# Mutating a nanobody against a DUF4252 domain-containing protein

The target is a DUF4252 domain-containing protein from Phaeodactylibacter sp.

Target sequence: MKKRIFFLMFGFVLMAAGLSAQQAKTYCNNRFGFCVNYPDMLKPASDGPANGDGIILEGEEGIKVSISGSFNVMGWTPQRIYEFALEDLTADLGTEVKPVGPRIDTDGFEARFSTDEVYQYARMWSLGDTYLIINISGPKAASEKIETLKDRIATSFGS

Starting nanobody, numbered sequentially along the chain: QVQLVESGGGLVQAGGSLRLSCAASGFISNLRYDAWYRQAPGKEREWVAAIDHSDGTTKYADSVKGRFTISRDNAKNTVYLQMNSLKPEDTAVYYCYVDARDGYWGQGTQVTVSA

Computed backbone of the complex, before any changes:
Amino acid sequence: MKKRIFFLMFGFVLMAAGLSAQQAKTYCNNRFGFCVNYPDMLKPASDGPANGDGIILEGEEGIKVSISGSFNVMGWTPQRIYEFALEDLTADLGTEVKPVGPRIDTDGFEARFSTDEVYQYARMWSLGDTYLIINISGPKAASEKIETLKDRIATSFGS
Amino acid sequence: QVQLVESGGGLVQAGGSLRLSCAASGFISNLRYDAWYRQAPGKEREWVAAIDHSDGTTKYADSVKGRFTISRDNAKNTVYLQMNSLKPEDTAVYYCYVDARDGYWGQGTQVTVSA
Repeated sequence: MKKRIFFLMFGFVLMAAGLSAQQAKTYCNNRFGFCVNYPDMLKPASDGPANGDGIILEGEEGIKVSISGSFNVMGWTPQRIYEFALEDLTADLGTEVKPVGPRIDTDGFEARFSTDEVYQYARMWSLGDTYLIINISGPKAASEKIETLKDRIATSFGS
Repeated sequence: QVQLVESGGGLVQAGGSLRLSCAASGFISNLRYDAWYRQAPGKEREWVAAIDHSDGTTKYADSVKGRFTISRDNAKNTVYLQMNSLKPEDTAVYYCYVDARDGYWGQGTQVTVSA
């Protein structure tokens, strides 16, 4: 009889892991084949992203999280999509935006943008014929909270 | 507020042609590409064609290559879809999409291809 105790011991280990974990929620997008796990303090906004394929979350201190999928119908590289992200933020703010050391490769990018008043973290994943962008933006004074928050947003890809 | 208005849909016999138009009302900053999508009853919306704003490069879904042509008139702020050799399976609501700083969808125009 070799089925006795082993499975029961795994159950007890799981009960101890969550004592200080913050509540989390999940957004899944079947069209683009991703899920995002995020802390419950972020609340869904009434409007989605402009392209209609994602979710906007609102936090405290004017922090907003935009999660959107897109078809890459033009076959753009992560470098080109990064350039669009910088252009979009520049147009939204009406002033020149200073990027800070972006990391761009064939799989995506990680970038930070700032002005005297605004801070934005951006992450892009290439998913083949599609891509995912997550933006976390807010007042410059919230920059440390934004940097902490990015580590509490987890992605998974299942399609 | 930018609005996209499609026109040119209708009923046509198989083998016929239609030309769709999508006119934008208002200024679109940071225009990246125009596209056409279509949605048949009971199916998901699918991409049909796209044109890059900066260099005019065109892309097509395999199901329409050689039959459909996308083009843009920048002076009229209008994108076109010329649809030739139409088949019953081309029957759908056709939507224009503009990718820019914001994404914009039209309300759609019906194309019906009878056998």

All structures and effects on binding described here are computed predictions, not measurements.

## The loops around target M74 and W76

The first variant is D99->F, in CDR3, where the aspartate only grazes target W76. So here's the deal: this variant is predicted to bind far better, and it becomes the current lead. F99 rests against target S70 and W76, while binder R32 gains a salt bridge to target E87 and binder Y97 meets target F71. An aromatic ring likely suits the neighboring tryptophan better than a carboxylate, which is costly to shield from water.

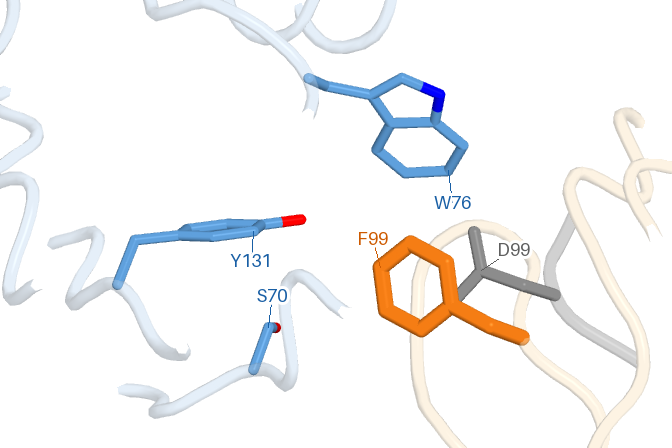
D99->F with target S70, W76 and Y131, showing the old side chain in gray, the new one in orange and target residues in blue. Only one of the repeated predictions is pictured each time, with dashes for its possible hydrogen bonds; the discussion ignores those that don't recur across predictions.

Y33->F removes the hydroxyl from a CDR1 tyrosine lying against target V73, M74 and W76. Predicted affinity is severely compromised, so the current lead stays. F33 touches the same residues, leaving the drop unexplained by the contacts, though the hydroxyl appears to matter.

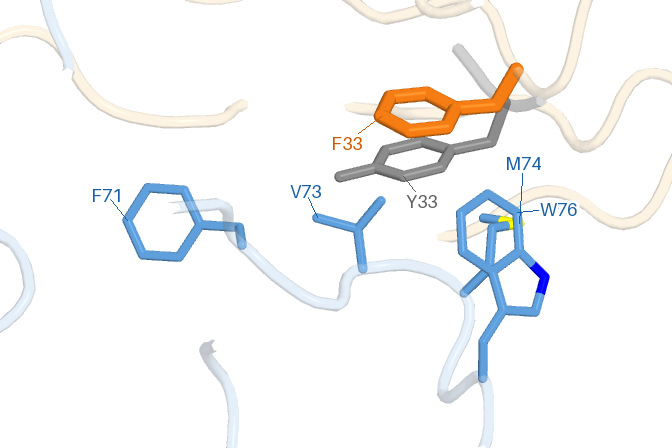
Y33->F with target F71, V73, M74 and W76.

R32->L replaces a CDR1 arginine that leans on target W76 and F84 and forms salt bridges with target E87 and D88. Relative to the current lead, it is expected to bind far worse. Leucine keeps the aromatic contacts but loses the salt bridges, and other contacts go too, including the hydrogen bond from binder N30 to target D88. Hydrophobic packing alone seems insufficient beside this acidic helix.

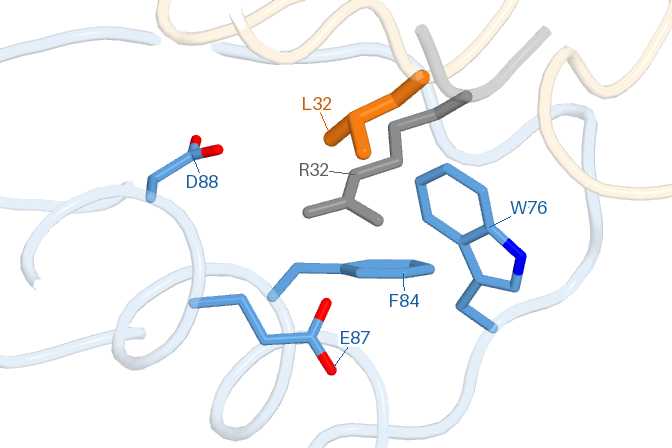
R32->L with target W76, F84, E87 and D88.

S54->E + T57->I alters CDR2, where S54 has no steady partner and T57 contacts target M74. Carrying both, the nanobody is predicted to bind much like the current lead, and neither is kept. E54 only brushes target R80, and I57 only brushes target M74, which apparently adds little.

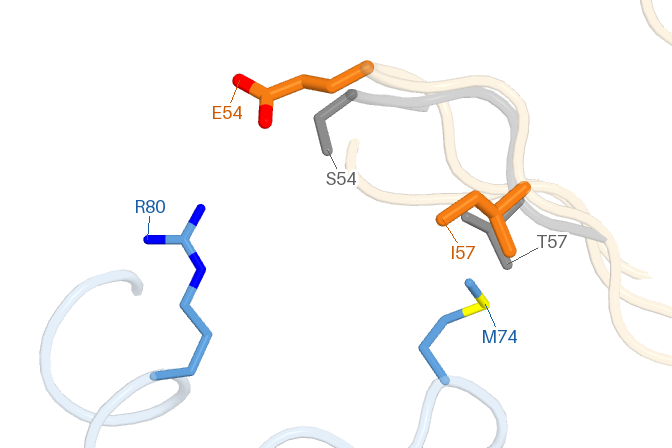
S54->E + T57->I with target M74 and R80.

D34->N + D52->E changes a CDR1 aspartate with no steady target contact and a CDR2 aspartate that touches target M74. Computed binding is better than that of the current lead, so this variant takes over, with F99 retained. E52 keeps target M74 and also reaches target W76, packing against it and forming a hydrogen bond. Glutamate's extra length is a plausible cause, but N34, though still without a target partner, removes a charge and may contribute.

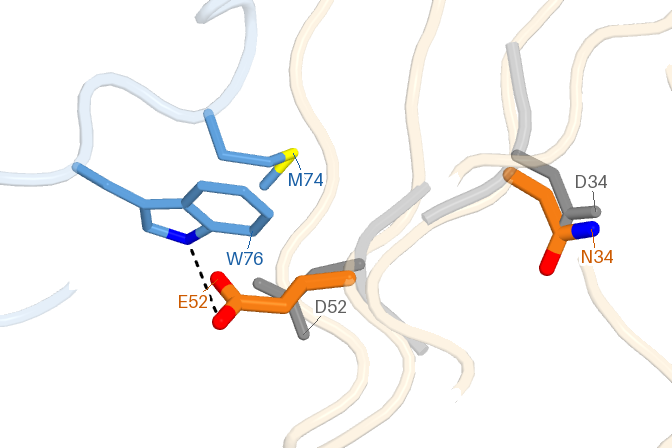
D34->N + D52->E with target M74 and W76.

## CDR1 and CDR3 between the target's loop and acidic helix

Y33->F + F99->M changes the tyrosine on target V73, M74 and W76 and the phenylalanine on target S70 and W76. The deal here is weaker predicted binding. F33 keeps its neighbors, but M99 only skims target S70 and Y131. New hydrogen bonds, from binder K59 to the target M74 backbone and from binder W105 to target D53, apparently fail to offset the missing hydroxyl and ring.

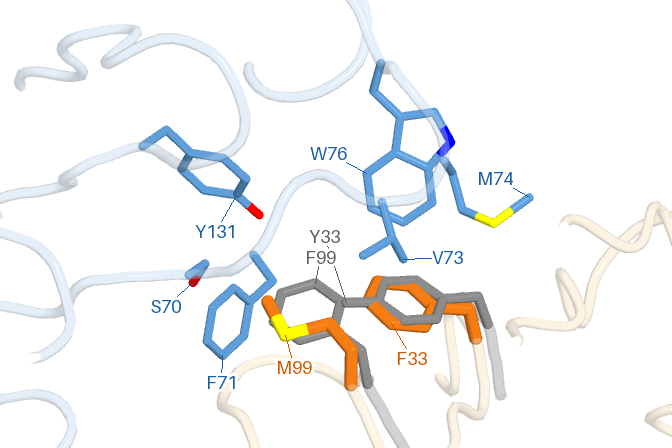
Y33->F + F99->M with target S70, F71, V73, M74, W76 and Y131.

F99->M + R101->Y again replaces the ring on target S70 and W76, along with a CDR3 arginine that touches target D88 and forms a salt bridge with target D92. Modelled affinity is compromised. M99 still contacts target W76 and Y101 target D88, but the salt bridge disappears, as does the hydrogen bond from binder E52 to target W76. Either mutation could be responsible.

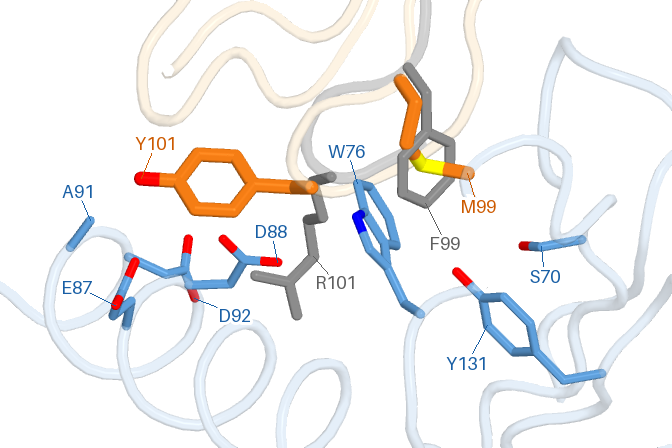
F99->M + R101->Y with target S70, W76, E87, D88, A91, D92 and Y131.

Y33->T + R101->K shrinks the residue covering target V73, M74 and W76 and swaps the arginine at target D88 and D92 for lysine. Relative to the current lead, the pair is predicted to bind worse. K101 preserves the salt bridge to target D92, whereas T33 leaves target V73 and hardly reaches M74 and W76. The lost ring is the likelier cause, although neither mutation is tested alone.

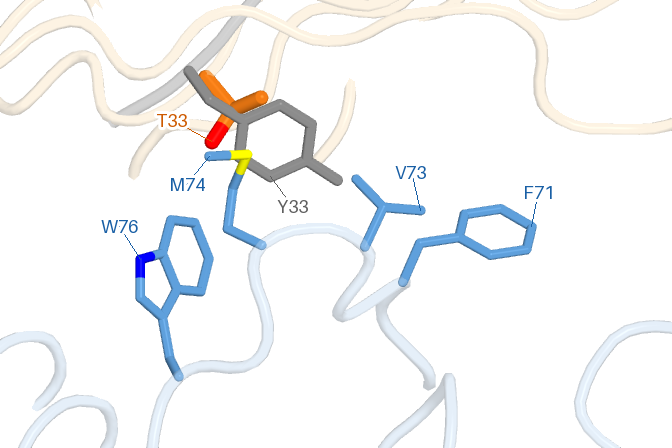
Y33->T with target F71, V73, M74 and W76.

## The rim of the interface

S54->E now comes by itself, at the CDR2 serine that lacks a steady target contact. With it, the nanobody is expected to bind about as well as the current lead, which stays. E54 forms a salt bridge with target R80, but such a pair may gain little at the rim, where water competes for both charges.

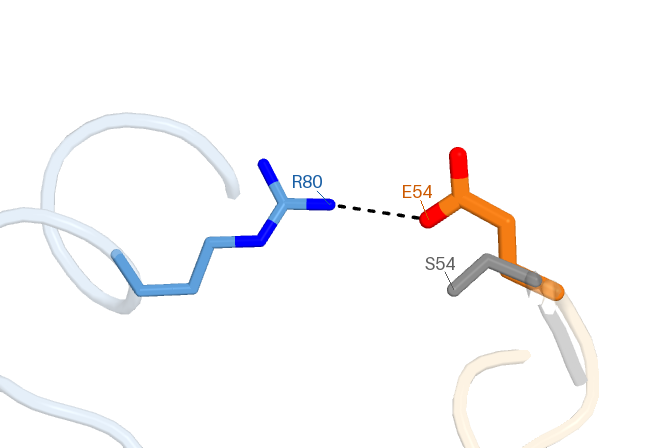
S54->E with target R80.

S29->I replaces a CDR1 serine that also has no consistent partner on the target. Predicted binding is far worse than that of the current lead. I29 finds no partner either, yet binder R32 loses target W76, binder Y97 loses target F71 and binder F99 loses target S70. The effect looks indirect: a bulky, branched side chain may change how CDR1 sits.

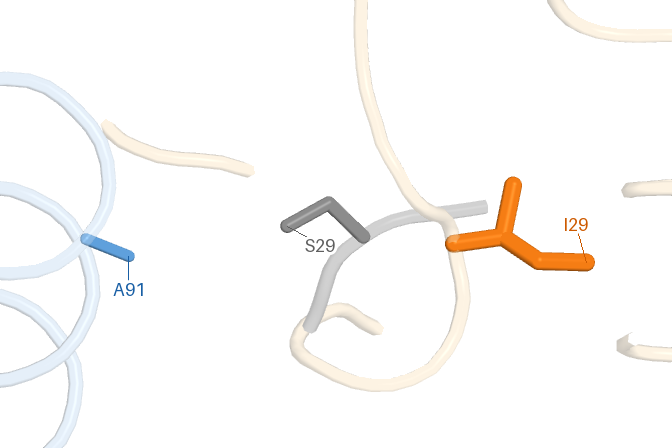
S29->I with target A91.

## Target W76 and the neighboring acidic residues

F99->I + R101->G removes the ring on target S70 and W76 and the arginine at target D88 and D92. Here the story is far weaker predicted binding. I99 makes only glancing contact with target S70, W76 and Y131, while G101 scarcely meets target D88 and cannot form a salt bridge. Lost packing, lost charge and a more flexible CDR3 could all play a part.

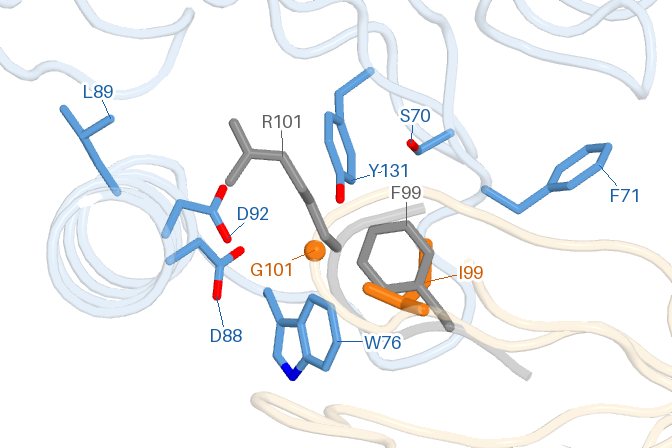
F99->I + R101->G with target S70, F71, W76, D88, L89, D92 and Y131.

Y33->L puts an aliphatic side chain where tyrosine meets target V73, M74 and W76. Computed affinity falls sharply. The variant cannot be placed reliably on the target, so its contacts are unknown. Hydrophobicity alone seems a poor substitute for the flat, hydroxyl-bearing ring.

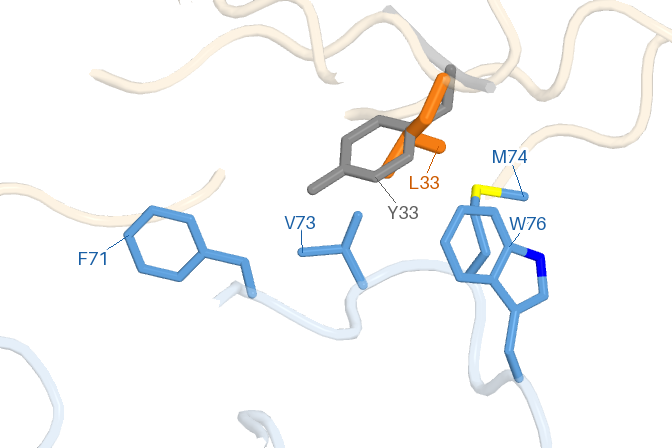
Y33->L laid onto the current lead's pose, with target F71, V73, M74 and W76.

R32->M + A100->K replaces the arginine spanning target W76, F84, E87 and D88, plus a CDR3 alanine that lightly touches target D88. Against the current lead, this variant is modelled to bind far worse. M32 keeps only the aromatic contacts, and binder N30 loses its hydrogen bond to target D88. K100 does form salt bridges with target D88 and D92, which suggests that charge placed here cannot stand in for charge at position 32, though K100 may carry its own cost.

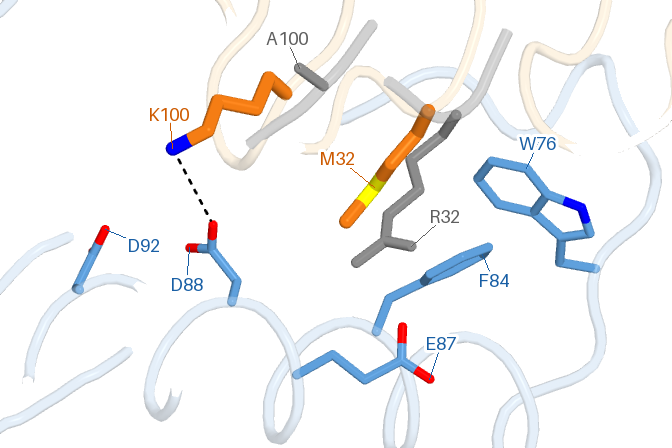
R32->M + A100->K with target W76, F84, E87, D88 and D92.

Y33->Q exchanges the ring on target V73, M74 and W76 for a flexible polar amide. Carrying it, the nanobody is predicted to be a weaker binder than the current lead. Q33 holds target M74 and W76 but not V73, and binder Y97 and F99 lose target F71 and S70, respectively. The penalty is milder than for leucine or phenylalanine, hinting that a polar group has value here.

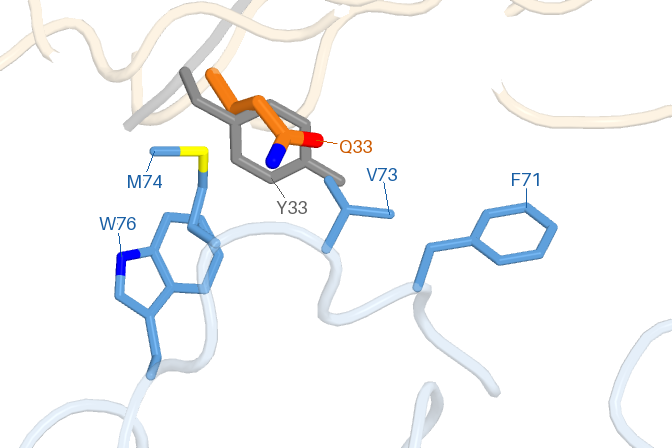
Y33->Q with target F71, V73, M74 and W76.

E52->A + F99->E changes the glutamate that contacts target M74 and hydrogen-bonds to target W76, together with the ring on target S70 and W76. Expected binding is far below that of the current lead. A52 retains only target M74, and E99 just brushes target S70 and Y131. Both positions let go of target W76, a likely source of the loss.

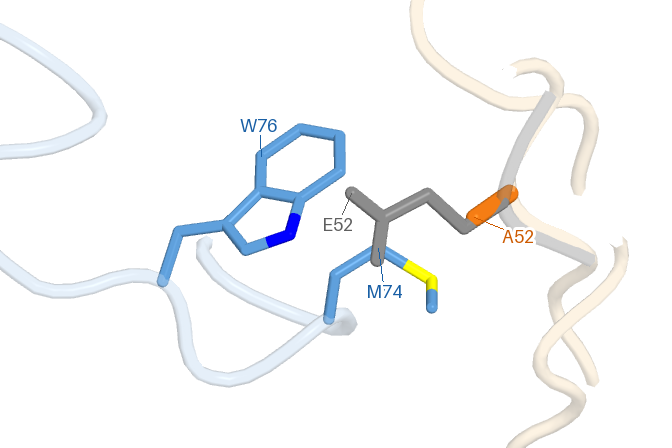
E52->A with target M74 and W76.

Y33->L + R101->Y replaces the tyrosine on target V73, M74 and W76 and the arginine at target D88 and D92. The upshot is far worse predicted binding. No trustworthy pose emerges, so contacts cannot explain it, but Y33->L alone already produces a large drop.

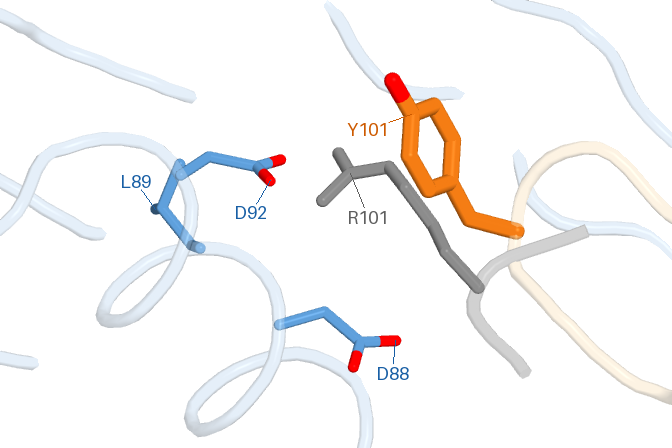
R101->Y, from the variant laid onto the current lead's pose, with target D88, L89 and D92.

F99->E, now alone, puts an acid in place of the ring against target S70 and W76. Predicted affinity is heavily compromised. E99 hardly reaches target S70 and Y131, and binder Y97 and W105 both lose target F71. As with the starting aspartate, a carboxylate seems ill suited to these aromatic surroundings.

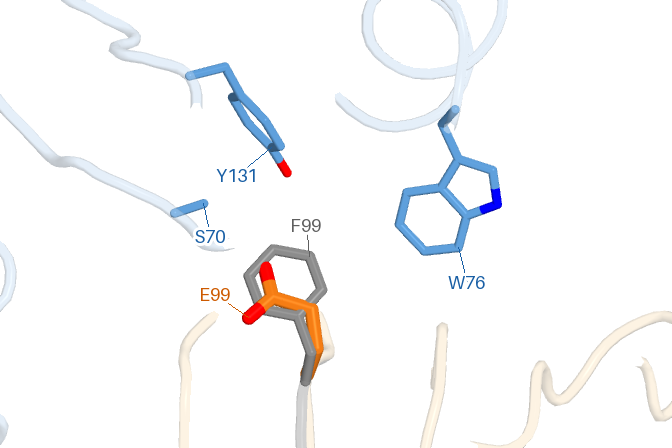
F99->E with target S70, W76 and Y131.

R32->K substitutes lysine for the arginine that lies on target W76 and F84 and pairs with target E87 and D88. Relative to the current lead, it is predicted to bind about the same, and it is not kept. K32 retains the aromatic contacts and the salt bridge to target D88, losing the one to E87. Taken with the leucine and methionine variants, this suggests that a long, positive side chain reaching target D88 is what matters.

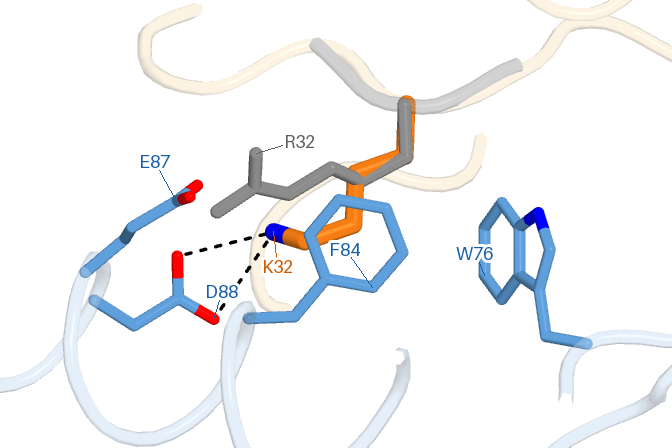
R32->K with target W76, F84, E87 and D88.

## The interface as a whole

The best design carries D34->N + D52->E + D99->F. It is predicted to bind far better than the starting nanobody, with a confidently modelled interface.

Final sequence: QVQLVESGGGLVQAGGSLRLSCAASGFISNLRYNAWYRQAPGKEREWVAAIEHSDGTTKYADSVKGRFTISRDNAKNTVYLQMNSLKPEDTAVYYCYVFARDGYWGQGTQVTVSA

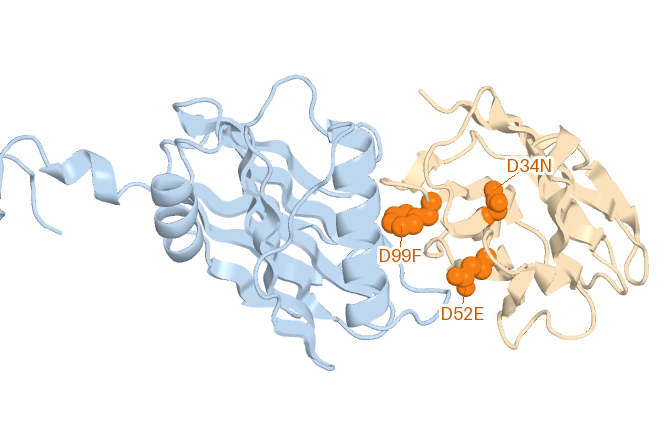
The final complex, with the target in pale blue, the binder in pale orange and the side chains from D34->N + D52->E + D99->F as orange spheres.

The predictions favor a binder that surrounds target W76, covers the neighboring F71, V73 and M74, and offers positive charge to the acidic helix. On the binder, that means phenylalanine at 99, tyrosine specifically at 33, and arginine or lysine at 32. They also favor a glutamate at 52 that can hydrogen-bond to target W76, although its benefit is seen only together with binder N34. A positive residue at 101 facing target D92 looks worth keeping, but that position is never changed alone.

The predictions disfavor an acid at binder position 99, an uncharged hydrophobic residue at 32, isoleucine at 29 and every replacement tried for Y33. They also give little reason to chase extra polar contacts for their own sake: the salt bridge to target R80 brings no clear gain, and the hydrogen bond from binder W105 to target D53 appears only in variants predicted to bind worse.